# Mutating a nanobody against a PepSY domain-containing protein

The target, a PepSY domain-containing protein from Stappiaceae: MTHSKTCRSVQTGLLASSILIGTGAVAIAQIQTGDTVGTSVSQIAHKLETSGYDIREIEVKNNRIEVDVLLDGTKLEIKVDPRSGEVIRVEID

The starting nanobody, numbered sequentially along the chain: QVQLVESGGGLVQAGGSLRLSCAASGSIFSISFMGWYRQAPGKQRELVAAILSGGRILYADSVKGRFTLSRDNAKNTVYLQMNSLKPEDTAVYYCNVLSGTDYWGQGTQVTVSS

A model of the two together, with the target as the first chain:
């Protein structure tokens, strides 16, 4: 006597991530334009360090904070609006 | 709550040296950032030097080779050794510590006469 094998499909809220995991890749969250990182140099530095960036230089300008970083050997410049704490731009050096 | 005690500012002739201290005390859980800023009259506050939680030390280009930042972890104290001082180093120097939130010293005046 064979009853039908009903496999309950349990979908996580992140179907796209499940598909990517099938390739063996691990998604690493990176800082992007619009992300909130902080309104002070210290908070921005802490957020970037804990996100895996190696900070090389910080410059404070009139209307932005510019951070030169390394991520996996790639040099990037992250520009932050200190009033909102949001990333304005991420540029490859 | 964290209290910062700054010391070591003053008047010095060009070419001289000063050593600033900033001692953090109180309810210190962890320190993610310790550093010094300065603000000259009519200018924006600028970062001078900082120690990041990973131990990297950052310097402004204008002070590299002249200023040395160090930390005594047992005392939660950061020191700024300022050598070869120039009149353009004249400013109020502010200590900053990040421990959950930002804490600031009241500032110490450094004046370099020609």

All structures and outcomes here are computed, and none has been measured in an experiment.

## 1. Positions 33, 56 and 58

This variant changes the binder's phenylalanine 33 to leucine, arginine 56 to histidine and leucine 58 to glutamine. Phe33 rests on the target's helix at Val41, Ser42 and Ala45. On the target's strand, the arginine forms a salt bridge with Asp54 and a hydrogen bond to the Ile55 backbone, while the leucine touches Ile55 and Ile58.

Swap these in and the binder is predicted to end up far weaker than the starting design, our first incumbent. No reliable pose emerges. Losing a ring, a charge pair and a hydrophobic contact could each contribute.

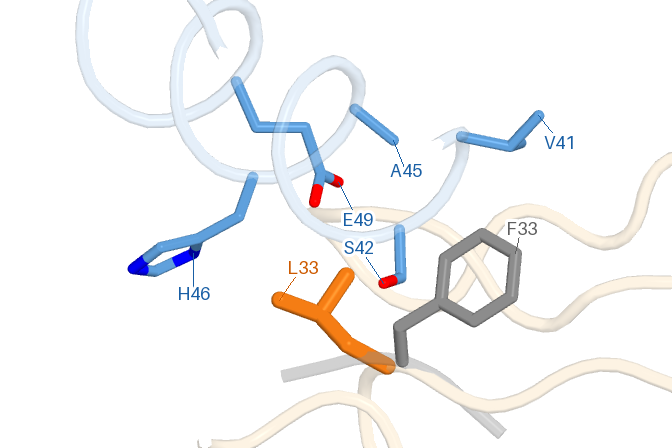
Phenylalanine 33 to leucine, overlaid on the earlier pose near target Val41, Ser42 and Ala45, with the old side chain gray, the new one orange and target residues blue. Here and below, any dashes link polar atoms that lie close in one sampled model; a bond that most other predictions lack is treated as absent in the text.

## 2. Positions 58 and 102

Binder leucine 58, against the target's two isoleucines, goes to valine. So does aspartate 102, which hydrogen-bonds to target Ser40, Ser42 and Gln43.

With these introduced, predicted affinity falls sharply, and the complex cannot be modelled with confidence. Valine's side chain cannot hydrogen-bond, which probably matters at 102, though the shorter residue at 58 may also hurt.

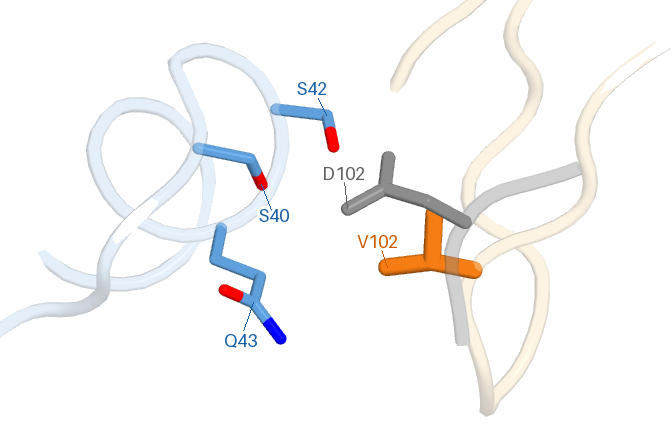
Aspartate 102 to valine, beside target Ser40, Ser42 and Gln43.

## 3. Positions 52 and 53

In CDR2, leucine 52 becomes isoleucine and serine 53 becomes asparagine. Leu52 lies against target Glu49 and Ile55, and Ser53 hydrogen-bonds to Glu49 through both backbone and side chain.

By prediction, this binder may well hold the target less avidly. Ile52 keeps both contacts, but Asn53 only grazes Glu49. Binder Gly54 loses its backbone bond to Glu49, and binder Gln44 its bond to target Asn62. A looser hold on the glutamate is the likely cost.

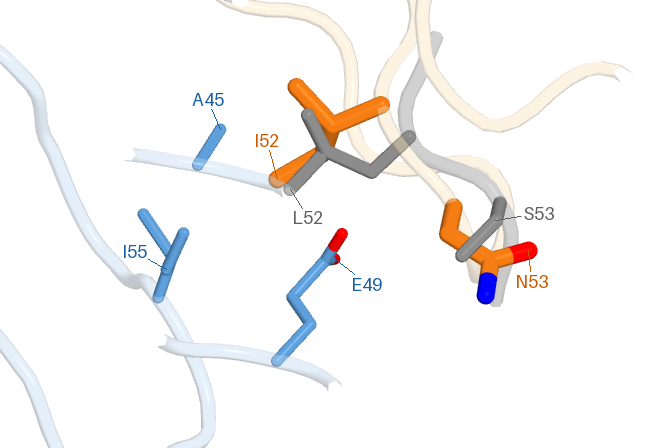
Leucine 52 to isoleucine and serine 53 to asparagine, with target Ala45, Glu49 and Ile55.

## 4. Positions 33, 53 and 98

The binder's phenylalanine 33 goes to isoleucine, and serine 53 and leucine 98 both go to alanine. All three meet the target's helix: Phe33 around Val41, Ser53 at Glu49, and Leu98 across Ser42, Gln43 and His46.

Make these swaps and the model gives a much weaker binder, with no dependable placement. Every side chain shrinks, so too little may remain to cover the helix.

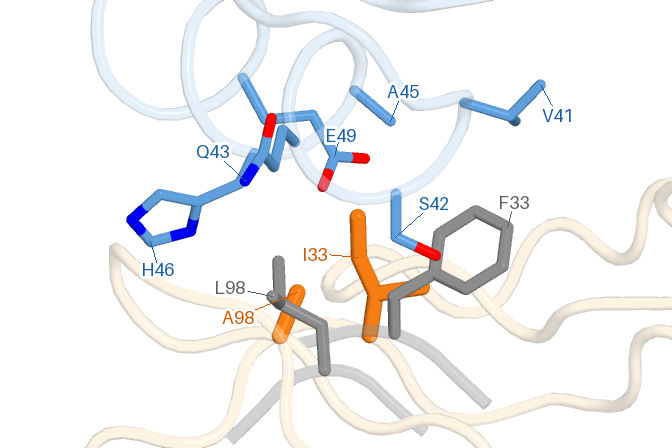
Phenylalanine 33 to isoleucine and leucine 98 to alanine, along target Val41, Ser42, Ala45 and His46.

## 5. Positions 54 and 102

Binder glycine 54, whose backbone bonds to target Glu49, becomes serine. Aspartate 102, bonded to target Ser40, Ser42 and Gln43, becomes glutamate.

With both in place, computed affinity rises, and this variant becomes the incumbent. Ser54 keeps the backbone bond and adds a second hydrogen bond to Glu49. Glu102 holds both target serines but releases Gln43, and binder Gln44 lets go of target Asn62. A hydroxyl donating to a carboxylate plausibly explains the gain, though neither mutation is tested alone.

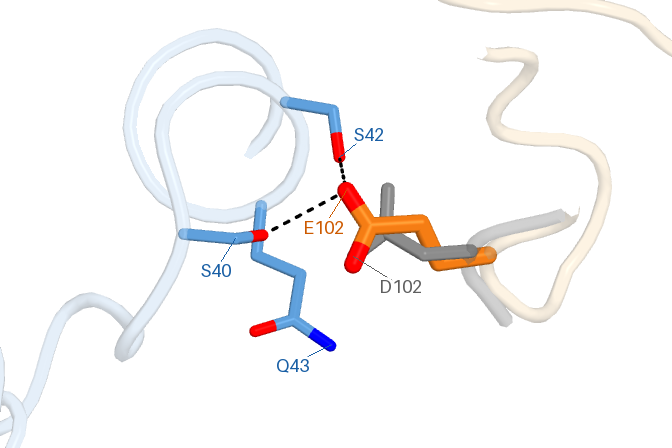
Aspartate 102 to glutamate, next to target Ser40, Ser42 and Gln43.

## 6. Positions 58, 98 and 102

The binder's leucine 58 goes to isoleucine, leucine 98 to tyrosine and glutamate 102 back to aspartate. In the incumbent they touch, respectively, target Ile58, the Ser42/Gln43/His46 patch, and Ser40 and Ser42.

The modelled binder may well grip more avidly, and all three mutations carry forward. Positions 58 and 98 keep their partners, while Asp102 bonds only to Ser42. Binder Lys64 gains a salt bridge to target Glu57, although binder Asp61 nears the like-charged target Glu59. Binder Ser32 trades packing on target His46 for a hydrogen bond, and Leu52's contact and Ser54's side-chain bond with target Glu49 disappear. Tyrosine's broad ring may cover the helix better, but these mixed changes leave the cause open.

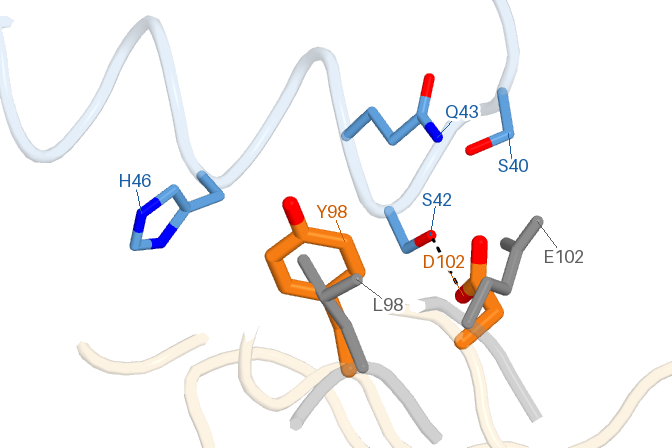
Leucine 98 to tyrosine and glutamate 102 to aspartate, with target Ser40, Ser42, Gln43 and His46.

## 7. Positions 53, 56 and 98

Binder serine 53 becomes lysine, arginine 56 becomes tyrosine and tyrosine 98 becomes isoleucine. The serine bonds to target Glu49, and the tyrosine covers the His46 patch. The arginine bonds to the target's Ile55 backbone and leans on the target's own Arg56, despite their matching charges.

Put these in and the binder is expected to be far weaker, without a credible pose. Any attraction between lysine and Glu49 seems insufficient, perhaps because two other contacts are disturbed.

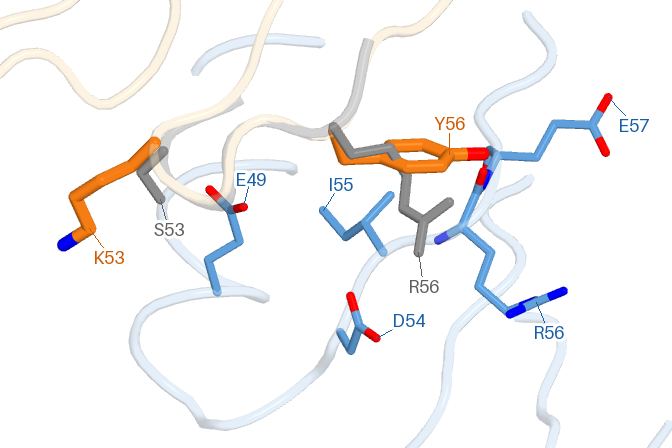
Arginine 56 to tyrosine and serine 53 to lysine, overlaid on the earlier pose by target Glu49, Asp54, Ile55 and Arg56.

## 8. Positions 32, 56 and 98

Here the binder's serine 32 goes to leucine, arginine 56 to tryptophan and tyrosine 98 to histidine. Ser32 and Tyr98 both meet target His46, and the arginine lies along the target's strand.

With this trio introduced, predicted affinity drops steeply, and the docking is uncertain. Leucine cannot supply the serine's hydrogen bond, and a rigid ring may not reach the strand's backbone as arginine does.

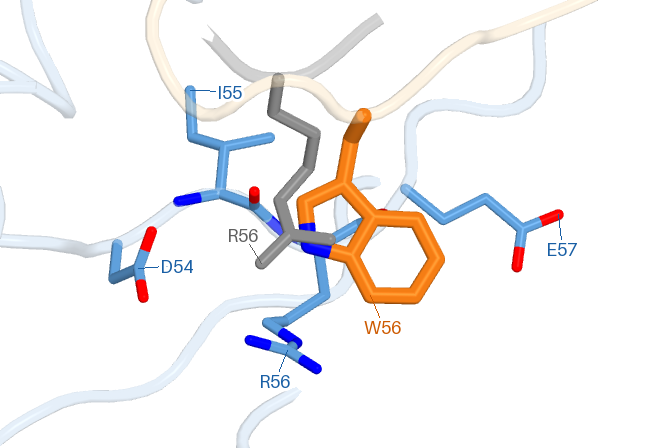
Arginine 56 to tryptophan, near target Asp54, Ile55, Arg56 and Glu57.

## 9. Positions 53 and 58

Binder serine 53, hydrogen-bonded to target Glu49, becomes leucine. Binder isoleucine 58, touching target Ile58, returns to leucine.

The prediction is that this variant may well bind more avidly, so it takes over as incumbent. The pose shifts, and Leu58 keeps the same partner. Leu53 bonds to Glu49 through its backbone and lies against it, probably using the glutamate's nonpolar stem. Binder Leu52 and Ser54 recover their lost Glu49 contacts, and Ser32 nestles against target His46 again. Binder Asp61 leaves target Glu57 and Glu59, while the Lys64 salt bridge goes. A snugger helix fit and less repulsion could both help.

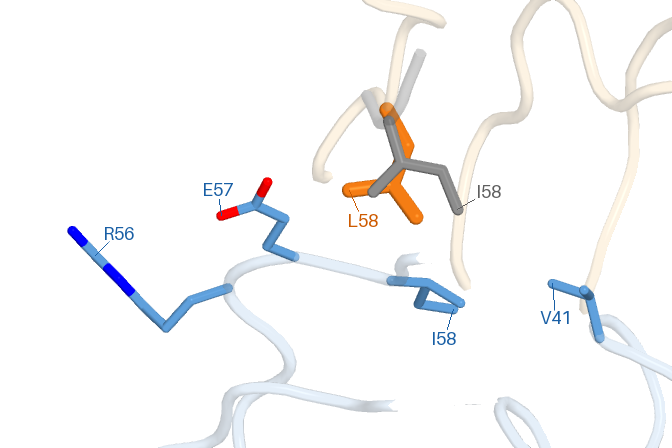
Isoleucine 58 to leucine, among target Val41, Arg56, Glu57 and Ile58.

## 10. Positions 33 and 98

The binder's phenylalanine 33, on target Val41, Ser42 and Ala45, goes to arginine. Tyrosine 98, on target Ser42, Gln43 and His46, goes back to leucine.

Swap these in and the computed binder is far weaker, with no trustworthy pose. Earlier designs dock with Leu98, so suspicion falls on the charge placed against a mostly nonpolar patch.

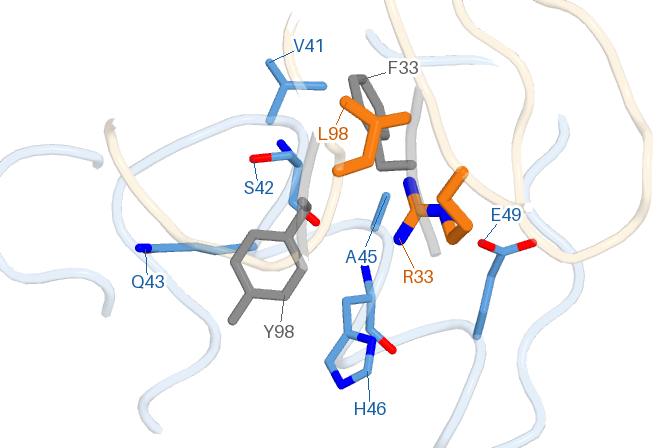
Phenylalanine 33 to arginine and tyrosine 98 to leucine, overlaid on the earlier pose at target Val41, Ser42, Ala45 and His46.

## 11. Positions 32 and 54

Binder serine 32 becomes glycine and serine 54 becomes proline. They hydrogen-bond to target His46 and Glu49, respectively.

With these introduced, expected affinity plunges, and no convincing complex forms in the model. Both hydroxyls vanish. Proline also lacks the backbone NH that glycine and serine can offer Glu49, and it may distort CDR2.

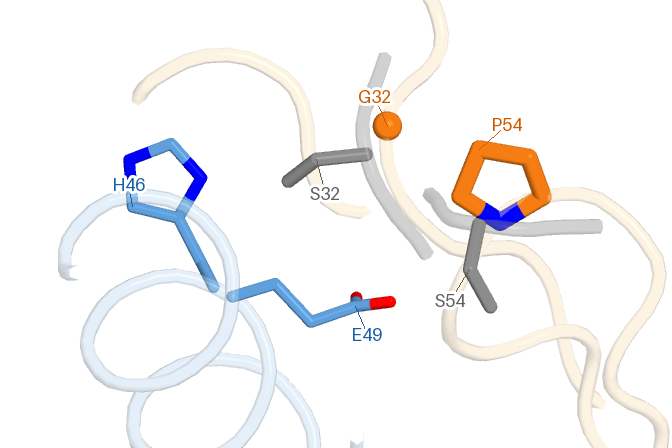
Serine 32 to glycine and serine 54 to proline, overlaid on the earlier pose beside target His46 and Glu49.

## 12. Positions 32 and 52

The binder's serine 32, against target His46, goes to threonine. Leucine 52, touching target Glu49 and Ile55, goes to arginine.

In the model, this binder may well attach far less avidly, and its position is unresolved. Threonine keeps a hydroxyl, so the likelier problem is a long, charged side chain wedged between helix and strand.

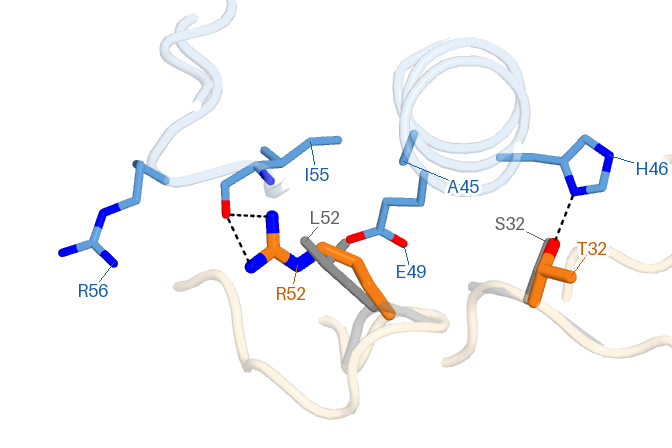
Leucine 52 to arginine and serine 32 to threonine, with target His46, Glu49 and Ile55.

## 13. Positions 53 and 102

Binder leucine 53, lying on target Glu49, becomes alanine. Aspartate 102, now bonded to target Ser40 and Ser42, becomes asparagine.

Make this pair of swaps and the binder is predicted to be weaker. Ala53 retains the backbone bond but loses the packing. Asn102 keeps both partners, though a neutral amide usually accepts hydrogen bonds less strongly than a carboxylate. Binder Asp61 also moves near the like-charged target Glu57. Any of these could contribute.

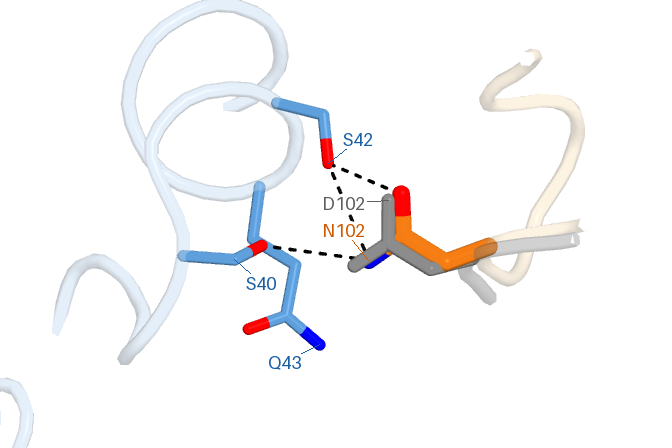
Aspartate 102 to asparagine, beside target Ser40, Ser42 and Gln43.

## 14. Positions 98 and 102

In CDR3, tyrosine 98 goes to asparagine and aspartate 102 to leucine. The ring covers target Ser42, Gln43 and His46, and the acid holds Ser40 and Ser42.

With both introduced, modelled affinity falls a long way. Asn98 bonds to the Ser42 backbone and touches His46, while Leu102 merely rests on Gln43. Binder Tyr37 and Asn96 also gain bonds to Ser42, yet these apparently cannot replace the ring and the carboxylate.

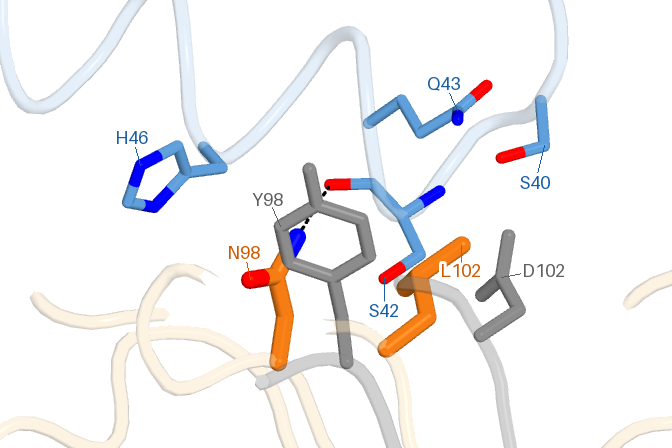
Tyrosine 98 to asparagine and aspartate 102 to leucine, with target Ser40, Ser42, Gln43 and His46.

## 15. Positions 33 and 98

Binder phenylalanine 33 becomes arginine and tyrosine 98 becomes phenylalanine. The original rings flank target Ser42, one toward Val41 and the other toward His46.

The computed result is a binder that may well hold far less avidly, with no settled pose. Keeping a ring at 98 does not change the outcome seen in variant 10, which points further toward Arg33, although it is never tested alone.

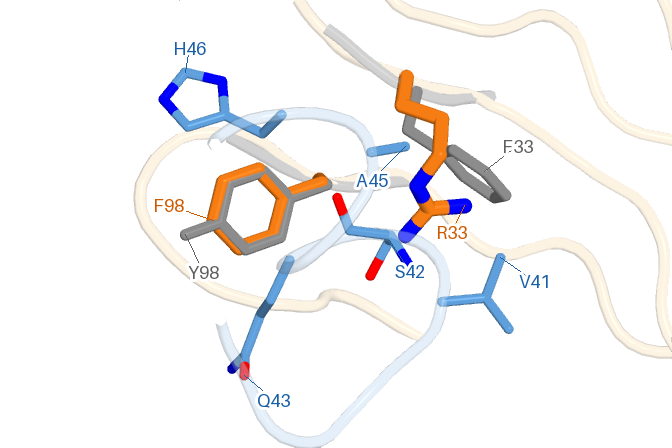
Phenylalanine 33 to arginine and tyrosine 98 to phenylalanine, overlaid on the earlier pose along target Val41, Ser42, Ala45 and His46.

## 16. Positions 52, 53 and 98

The binder's leucine 52 goes to arginine, leucine 53 to proline and tyrosine 98 to aspartate. Both leucines lie on target Glu49, and the tyrosine covers the His46 patch.

Swap these in and the predicted binder is much weaker, with no reliable docking. Two packing residues become charged and proline removes a backbone donor, so several causes are plausible.

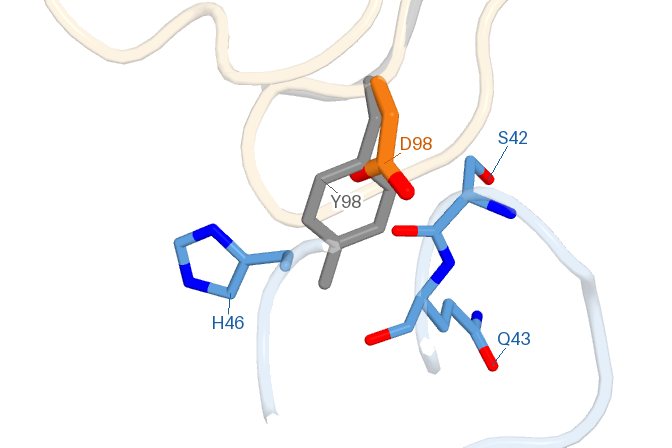
Tyrosine 98 to aspartate, overlaid on the earlier pose near target Ser42, Gln43 and His46.

## What this target wants from a binder

The best design is variant 9, with a confidently modelled interface and far stronger predicted binding than the start. Its net mutations are serine 53 to leucine, glycine 54 to serine and leucine 98 to tyrosine.

Its sequence: QVQLVESGGGLVQAGGSLRLSCAASGSIFSISFMGWYRQAPGKQRELVAAILLSGRILYADSVKGRFTLSRDNAKNTVYLQMNSLKPEDTAVYYCNVYSGTDYWGQGTQVTVSS

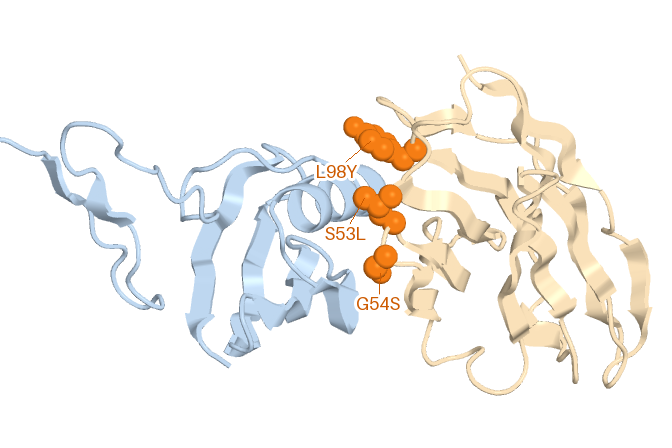
The final complex, with the target pale blue, the binder pale orange and side chains that differ from the start as orange spheres.

Along the target's helix, the predictions favor binder Phe33 over Val41 and Ala45, Tyr98 across Ser42, Gln43 and His46, and a small, polar Ser32 beside His46. Position 102 does best with an acid facing target Ser40 and Ser42. Target Glu49 is best surrounded by binder Leu52, Leu53 and Ser54, which combine packing with backbone and hydroxyl hydrogen bonds. At the strand, the models favor binder Arg56 reaching target Asp54 and the Ile55 backbone, and leucine or isoleucine at binder position 58 against target Ile58.

They argue against arginine at binder positions 33 or 52, proline at 53 or 54, rings at 56, small residues at 98 and hydrophobic ones at 102. Because every variant combines mutations, these preferences are inferences rather than isolated effects.